Biochemist: How does a small helical binder cover exposed aromatic rings while also accommodating the acidic and basic side chains around them? That is the problem at this site on the DUF2507 domain-containing protein from Bacillus thermotolerans.

The target is: MIVTNQLEHQTKEEKSLMVPIFGYELIRDTLLTDILGKETSFILYWAGKSLARKFPCSTDEDLCSFFEEAGWGALRLLKEDKREKVFELTGPLIKRRLSIKENSAFTLESGFLAEQLTTQSHKEAEAVVETAKRAEDTVTITVKWT

The starting minibinder, 72 residues long, is: MERLGMSDEEFERFWELVDEFEAEYDEAVERGASEEEVEELVLRYARKGRPLLARVVDLHDFAFLLRKRAAQ

A model of the two together, with the target as the first chain:
Amino acid sequence: MIVTNQLEHQTKEEKSLMVPIFGYELIRDTLLTDILGKETSFILYWAGKSLARKFPCSTDEDLCSFFEEAGWGALRLLKEDKREKVFELTGPLIKRRLSIKENSAFTLESGFLAEQLTTQSHKEAEAVVETAKRAEDTVTITVKWT
Amino acid sequence: MERLGMSDEEFERFWELVDEFEAEYDEAVERGASEEEVEELVLRYARKGRPLLARVVDLHDFAFLLRKRAAQ
């Protein structure tokens, strides 16, 4: 029996599609902003909640996987207590977005996290993006219950 | 009444909320408010918006709200 997993064993790499970052930014930062106007950051927070309902994440691991697959960065849980979860967002895309002053809101990501945690806990949560840490190219998102 | 099930009063309240947030946020930043103050401001408006925006399903609904405002 041949177990040559030729195409099947390499399908993960063959199914990994890459796009130029310009194409990603054209949609995310230019076109979306042109459509939504000055209210973009406000609207994207609520759009993030809508997206969370379409793509439910049951665990912190699911959240991290979604962020990676969505090109939203590397998500890591820093702290958790009864009143909040604090997430760290890092990676090359985060470093690039922080280098462009206009792209530092991250409200799509924070709204997504807020709604996911609301659903997981059955308790209302809202999120805020803390000031980016330029020296570490890091974004901190705090999700607070109540 | 609109496609979103939003009354005229709720529609007006939504745009009041947007305008209030933007004005308060811009003022806080201009006067150099602390990170903690800005974060609490953001959370306050997120909580205020939840009753109105819990029913919004996707970006199409926001596009409708933007178009309706422009028509007035």

Structural biologist: Every structure and binding verdict here comes from computation, not measurement. Each mutant is built on and compared with the best design so far, the incumbent.

Biochemist: What do R47E and R50S do in the binder's second helix?

Structural biologist: The predicted effect is strongly negative. Binder R47 starts out hydrogen-bonded to the backbone of target T146, while R50 forms salt bridges with target E124 and E126. The mutant has no reliable placement, plausibly because it removes positive charge and adds an acid beside an acidic patch.

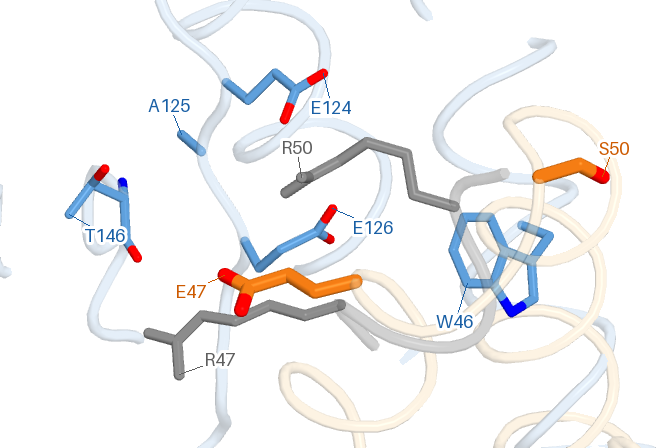
R50S and R47E overlaid on the earlier pose, with old side chains gray, new ones orange, and target residues, including E124, E126 and T146, blue. In every panel, a dashed line is a polar contact in that particular model; only those that persist from model to model count as bonds in the text.

Biochemist: And A46F with A63V?

Structural biologist: That scores above the start and becomes the incumbent. Binder A46 touches target Y45 and E126; phenylalanine keeps both and reaches target F42 and W46. In helix 3, binder V63 newly grazes target I35. Added aromatic packing is the likelier explanation, though neither mutation appears alone.

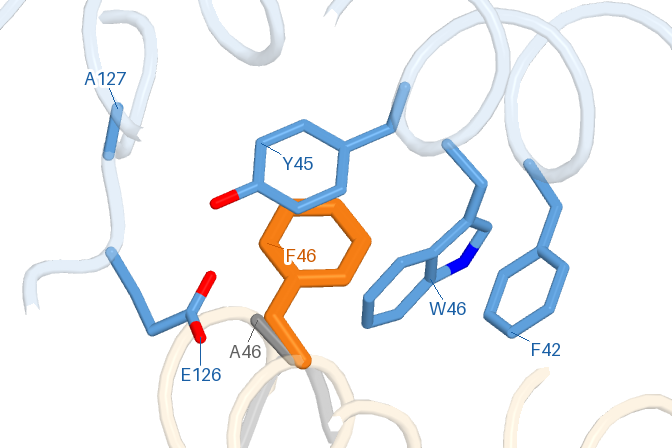
A46F beside target F42, Y45, W46 and E126.

Biochemist: What about R47E with D58G?

Structural biologist: It is computed to be highly unfavorable. Binder R47 rests against target T146, and D58, in the binder's loop, brushes target S50 and K54. No dependable complex emerges, so charge repulsion and a looser loop are only candidate causes.

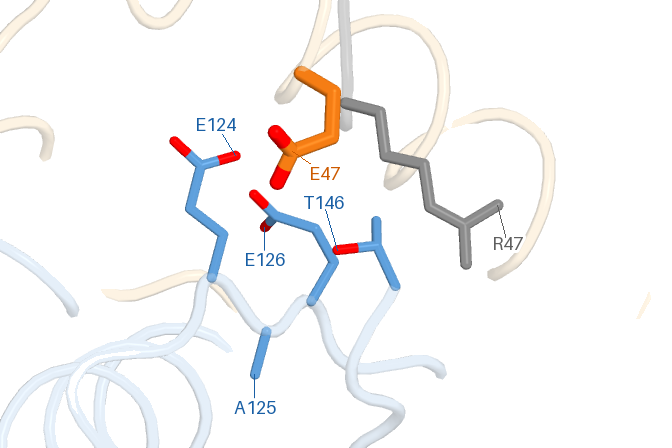
R47E superimposed on the earlier pose, near target E124, E126 and T146.

Biochemist: How do E39I, R50E and L53I fare?

Structural biologist: They score far below the incumbent, with no clear docking. Along helix 2, binder E39 normally meets target V128, and L53 meets target W46. I suspect R50E most, since it puts an acid where arginine pairs with target E124 and E126.

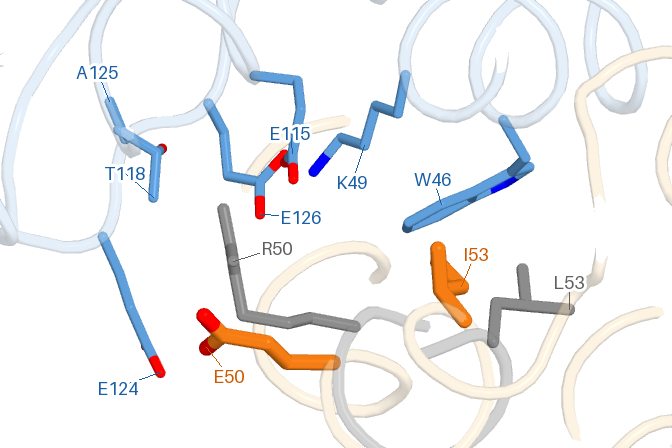
R50E and L53I on the earlier pose, with target W46, K49, E124 and E126.

Biochemist: Suppose R50Y accompanies L53I instead.

Structural biologist: That is predicted to be severely damaging, and the binding geometry is uncertain. Tyrosine cannot replace arginine's salt bridges, while isoleucine branches nearer the backbone than leucine and may fit target W46 less well.

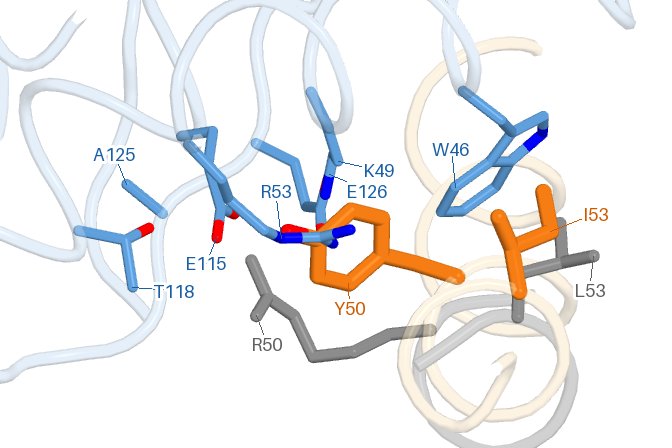
R50Y and L53I laid over the earlier pose, near target W46, E115 and E126.

Biochemist: What happens with E22L, F46A and R50S?

Structural biologist: A much weaker binder is expected, with no convincing pose. The mutations remove binder E22's salt bridge to target K38, the ring lying against target F42, Y45 and W46, and the arginine serving the acidic patch. Any of these losses could matter.

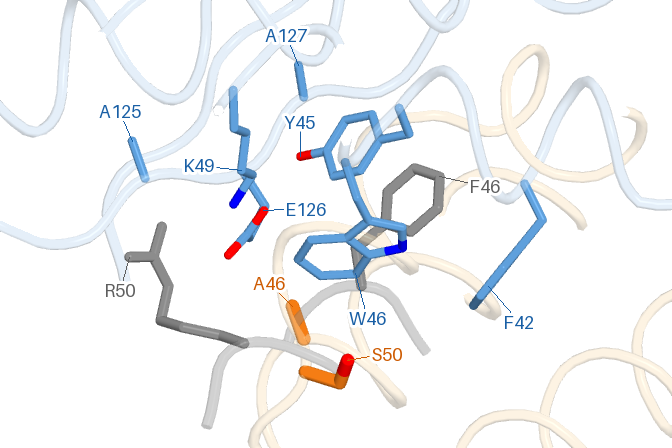
R50S and F46A mapped onto the earlier pose, beside target F42, Y45, W46 and E126.

Biochemist: And R47K with V57I?

Structural biologist: The predicted effect is negative. Binder K47 hydrogen-bonds to the backbone of target T146, where arginine makes a packing contact. In the loop, I57 preserves valine's backbone hydrogen bond to target S50. These contacts don't explain the decline.

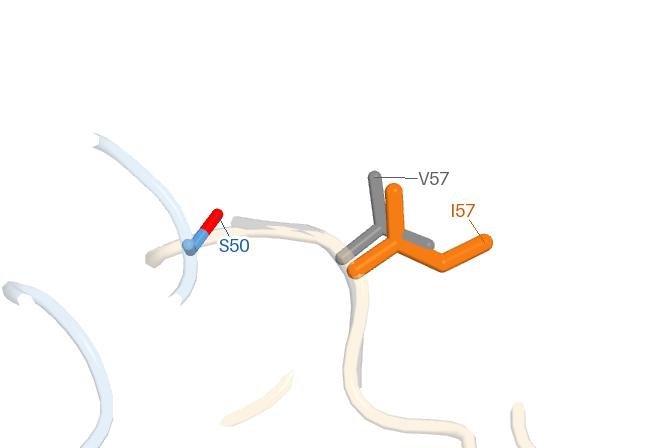
V57I next to target S50.

Biochemist: What of V42T, F62H and V63A?

Structural biologist: Together they are computed to be very unfavorable, leaving the binder without a trustworthy position. In the incumbent, binder V42 sits on target V128, F62 covers target I43, W46 and A47, and V63 skims target I35. More polar or smaller replacements probably suit these greasy surfaces poorly.

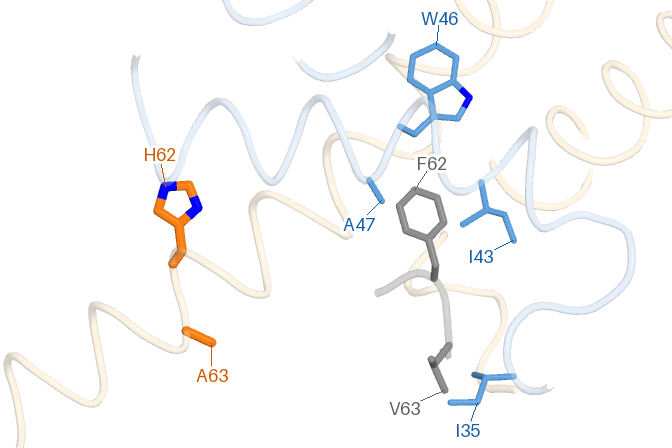
F62H and V63A on the earlier pose, with target I35, I43, W46 and A47.

Biochemist: How about L17F, V56F and V57N?

Structural biologist: They are predicted to be advantageous, and all carry forward. In helix 1, binder F17 packs against target F42, which leucine hardly reaches. Binder F56 retains the backbone hydrogen bond to target R53, whereas N57 gives up the one to target S50 for glancing contacts. Binder F46 also loses target F42. The new ring pairing may outweigh those losses, but its contribution isn't isolated.

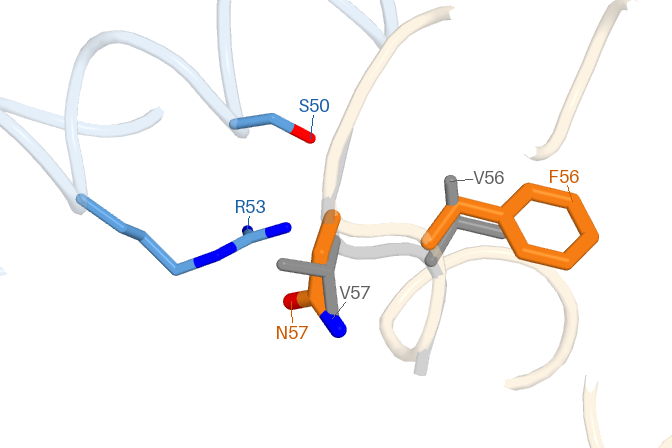
V57N and V56F beside target S50 and R53.

Biochemist: What do F21I and L66I do?

Structural biologist: This mutant scores far below the new incumbent. Binder position 21 still contacts target F42, and position 66 still contacts target L36 and I43. Binder E35 now approaches the like-charged target E130, but the contacts hardly account for so large a drop.

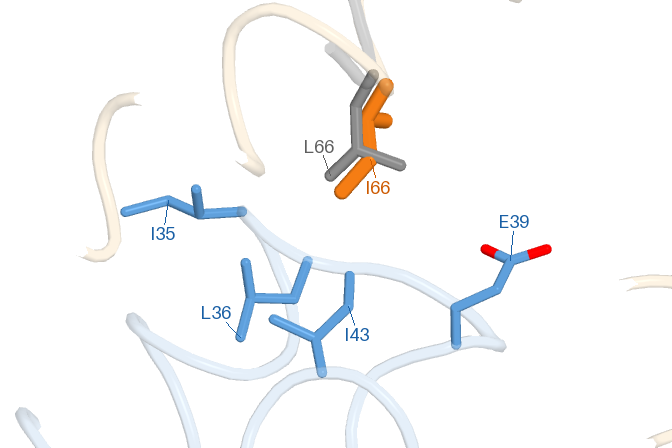
L66I near target I35, L36 and I43.

Biochemist: And Y25Q, E39L and A54M?

Structural biologist: Their predicted effect is sharply negative, and no reliable arrangement results. Beforehand, binder Y25 has no consistent target contact, E39 lies on target V128 near E130, and A54 just reaches target R53. Those contacts offer no clear cause.

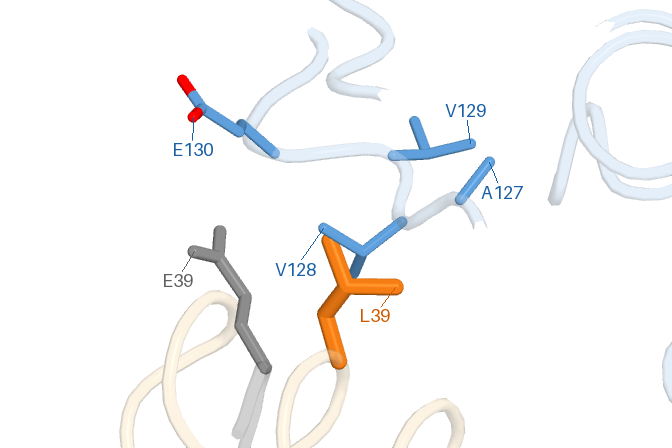
E39L overlaid on the earlier pose, along target A127 through E130.

Biochemist: What follows from E22Y, F62V and L66W?

Structural biologist: The mutant is expected to be a far weaker binder. Position 22 trades its salt bridge with target K38 for packing on target E39 and F42. Binder W66 keeps leucine's partners and adds target I35, hydrogen-bonding to its backbone. However, V62 holds only target I43, and both it and binder F46 lose target W46. Uncovering that tryptophan may cost more than the additions repay.

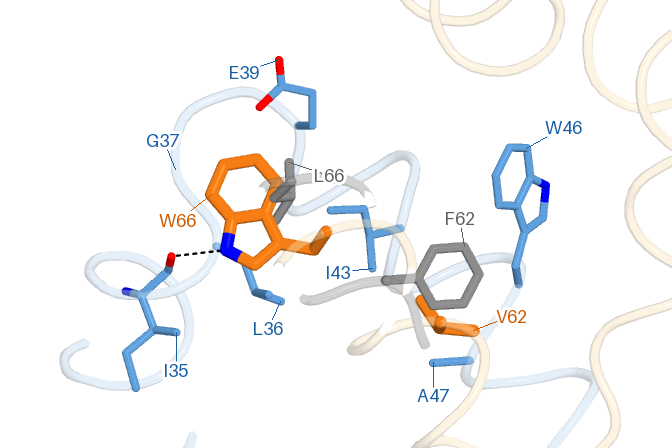
L66W and F62V with target I35, L36, I43 and W46.

Biochemist: How does R50Y do alongside L66M?

Structural biologist: It is computed to be strongly unfavorable, with no settled pose. Binder R50's salt bridge to target E126 is forfeited, and flexible methionine replaces the leucine against target L36 and I43. Every mutant lacking R50 fares badly, which implicates the arginine, although each carries other changes.

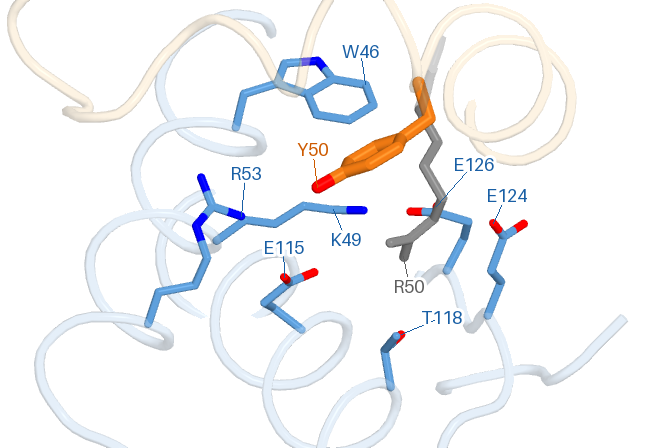
R50Y placed on the earlier pose, near target K49, E115, E124 and E126.

Biochemist: What about E39L, R47E and D58F?

Structural biologist: They are predicted to be very damaging, and the placement is doubtful. Binder E39 borders target E130, and D58 only brushes target S50 and K54. R47 lies against target E126 and T146, so glutamate there could be repelled, consistent with the other R47E mutants.

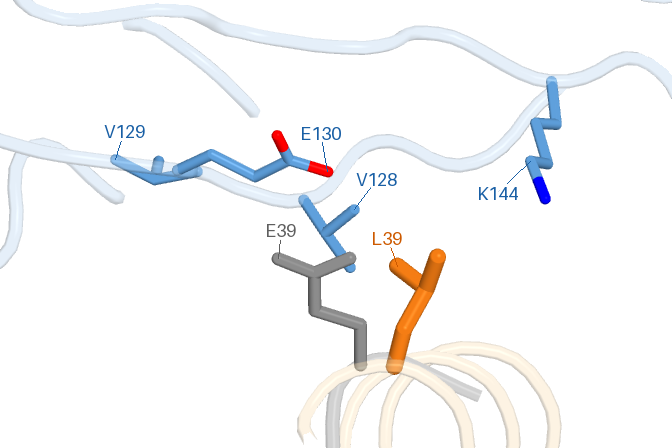
E39L beside target V128, E130 and K144.

Biochemist: And W15R, E39Y and F62G?

Structural biologist: That combination scores far below the incumbent and gives no credible complex. It removes binder W15 from target E39 and binder F62 from target I43 and W46, while adding bulk near target V128. Glycine may also destabilize helix 3.

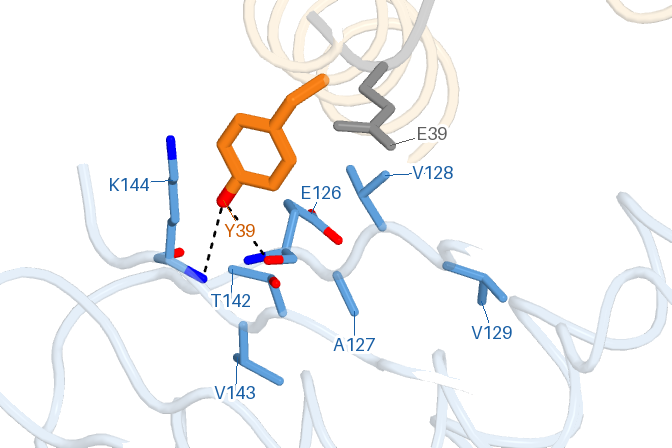
E39Y near target E126, V128 and K144.

Biochemist: What do F14V, E39L and A54M give?

Structural biologist: The predicted effect is positive, making this the incumbent. Binder L39 leaves target V128 and packs on target E130 without glutamate's like charge. Binder M54 reaches target W46 and K49, where alanine merely grazes target R53, although binder F46 loses target W46. Position 14 has no steady target contact before or after. Relieved repulsion and new packing may both help. The earlier mutant with E39L and A54M carries Y25Q instead of F14V, so losing Y25 may hurt, or V14 may help, perhaps through the binder's own fold.

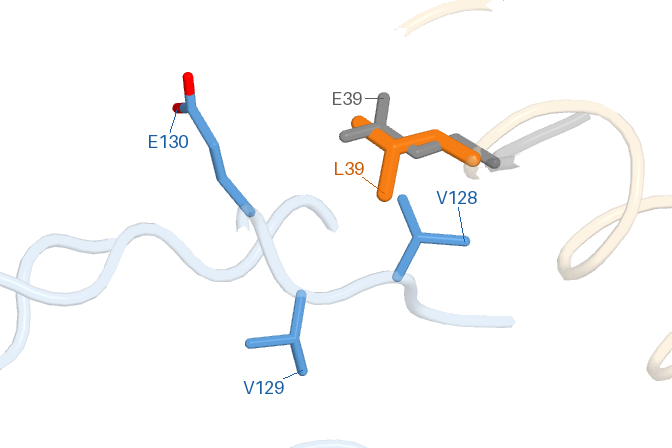
E39L with target V128, V129 and E130.

Biochemist: Which design is best overall?

Structural biologist: This one, which is expected to be a much stronger binder than the start and has a confidently modelled interface. It carries F14V, L17F, E39L, A46F, A54M, V56F, V57N and A63V.

Its sequence is: MERLGMSDEEFERVWEFVDEFEAEYDEAVERGASEEEVLELVLRYFRKGRPLLMRFNDLHDFVFLLRKRAAQ

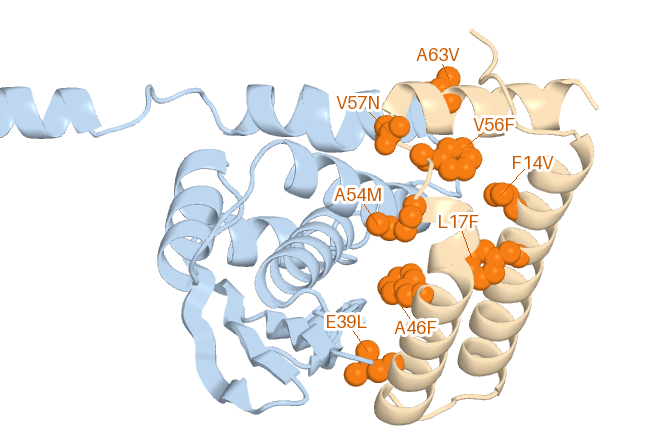
The whole final complex, with the target pale blue, the binder pale orange, and side chains that differ from the start as orange spheres.

Biochemist: So what does this target want from a binder?

Structural biologist: The predictions favor hydrophobic cover for its helical face. Binder F17, V18 and F21 surround target F42, and binder F46 lies on target Y45. Binder L53, M54 and F62 cover target W46, while L66 meets target L36 and I43.

Along the target's strands, they favor nonpolar binder L39, V42 and L43, together with arginines at 47 and 50. R47 lies against target E126 and T146, and R50 forms salt bridges with target E115, E124 and E126.

Because the mutations come in groups, each single preference is an inference. Still, the predictions argue against an acid at binder position 47, replacing R50, shrinking F62, or pairing isoleucines at 21 and 66. They also suggest caution with binder Y25, even without a steady target contact.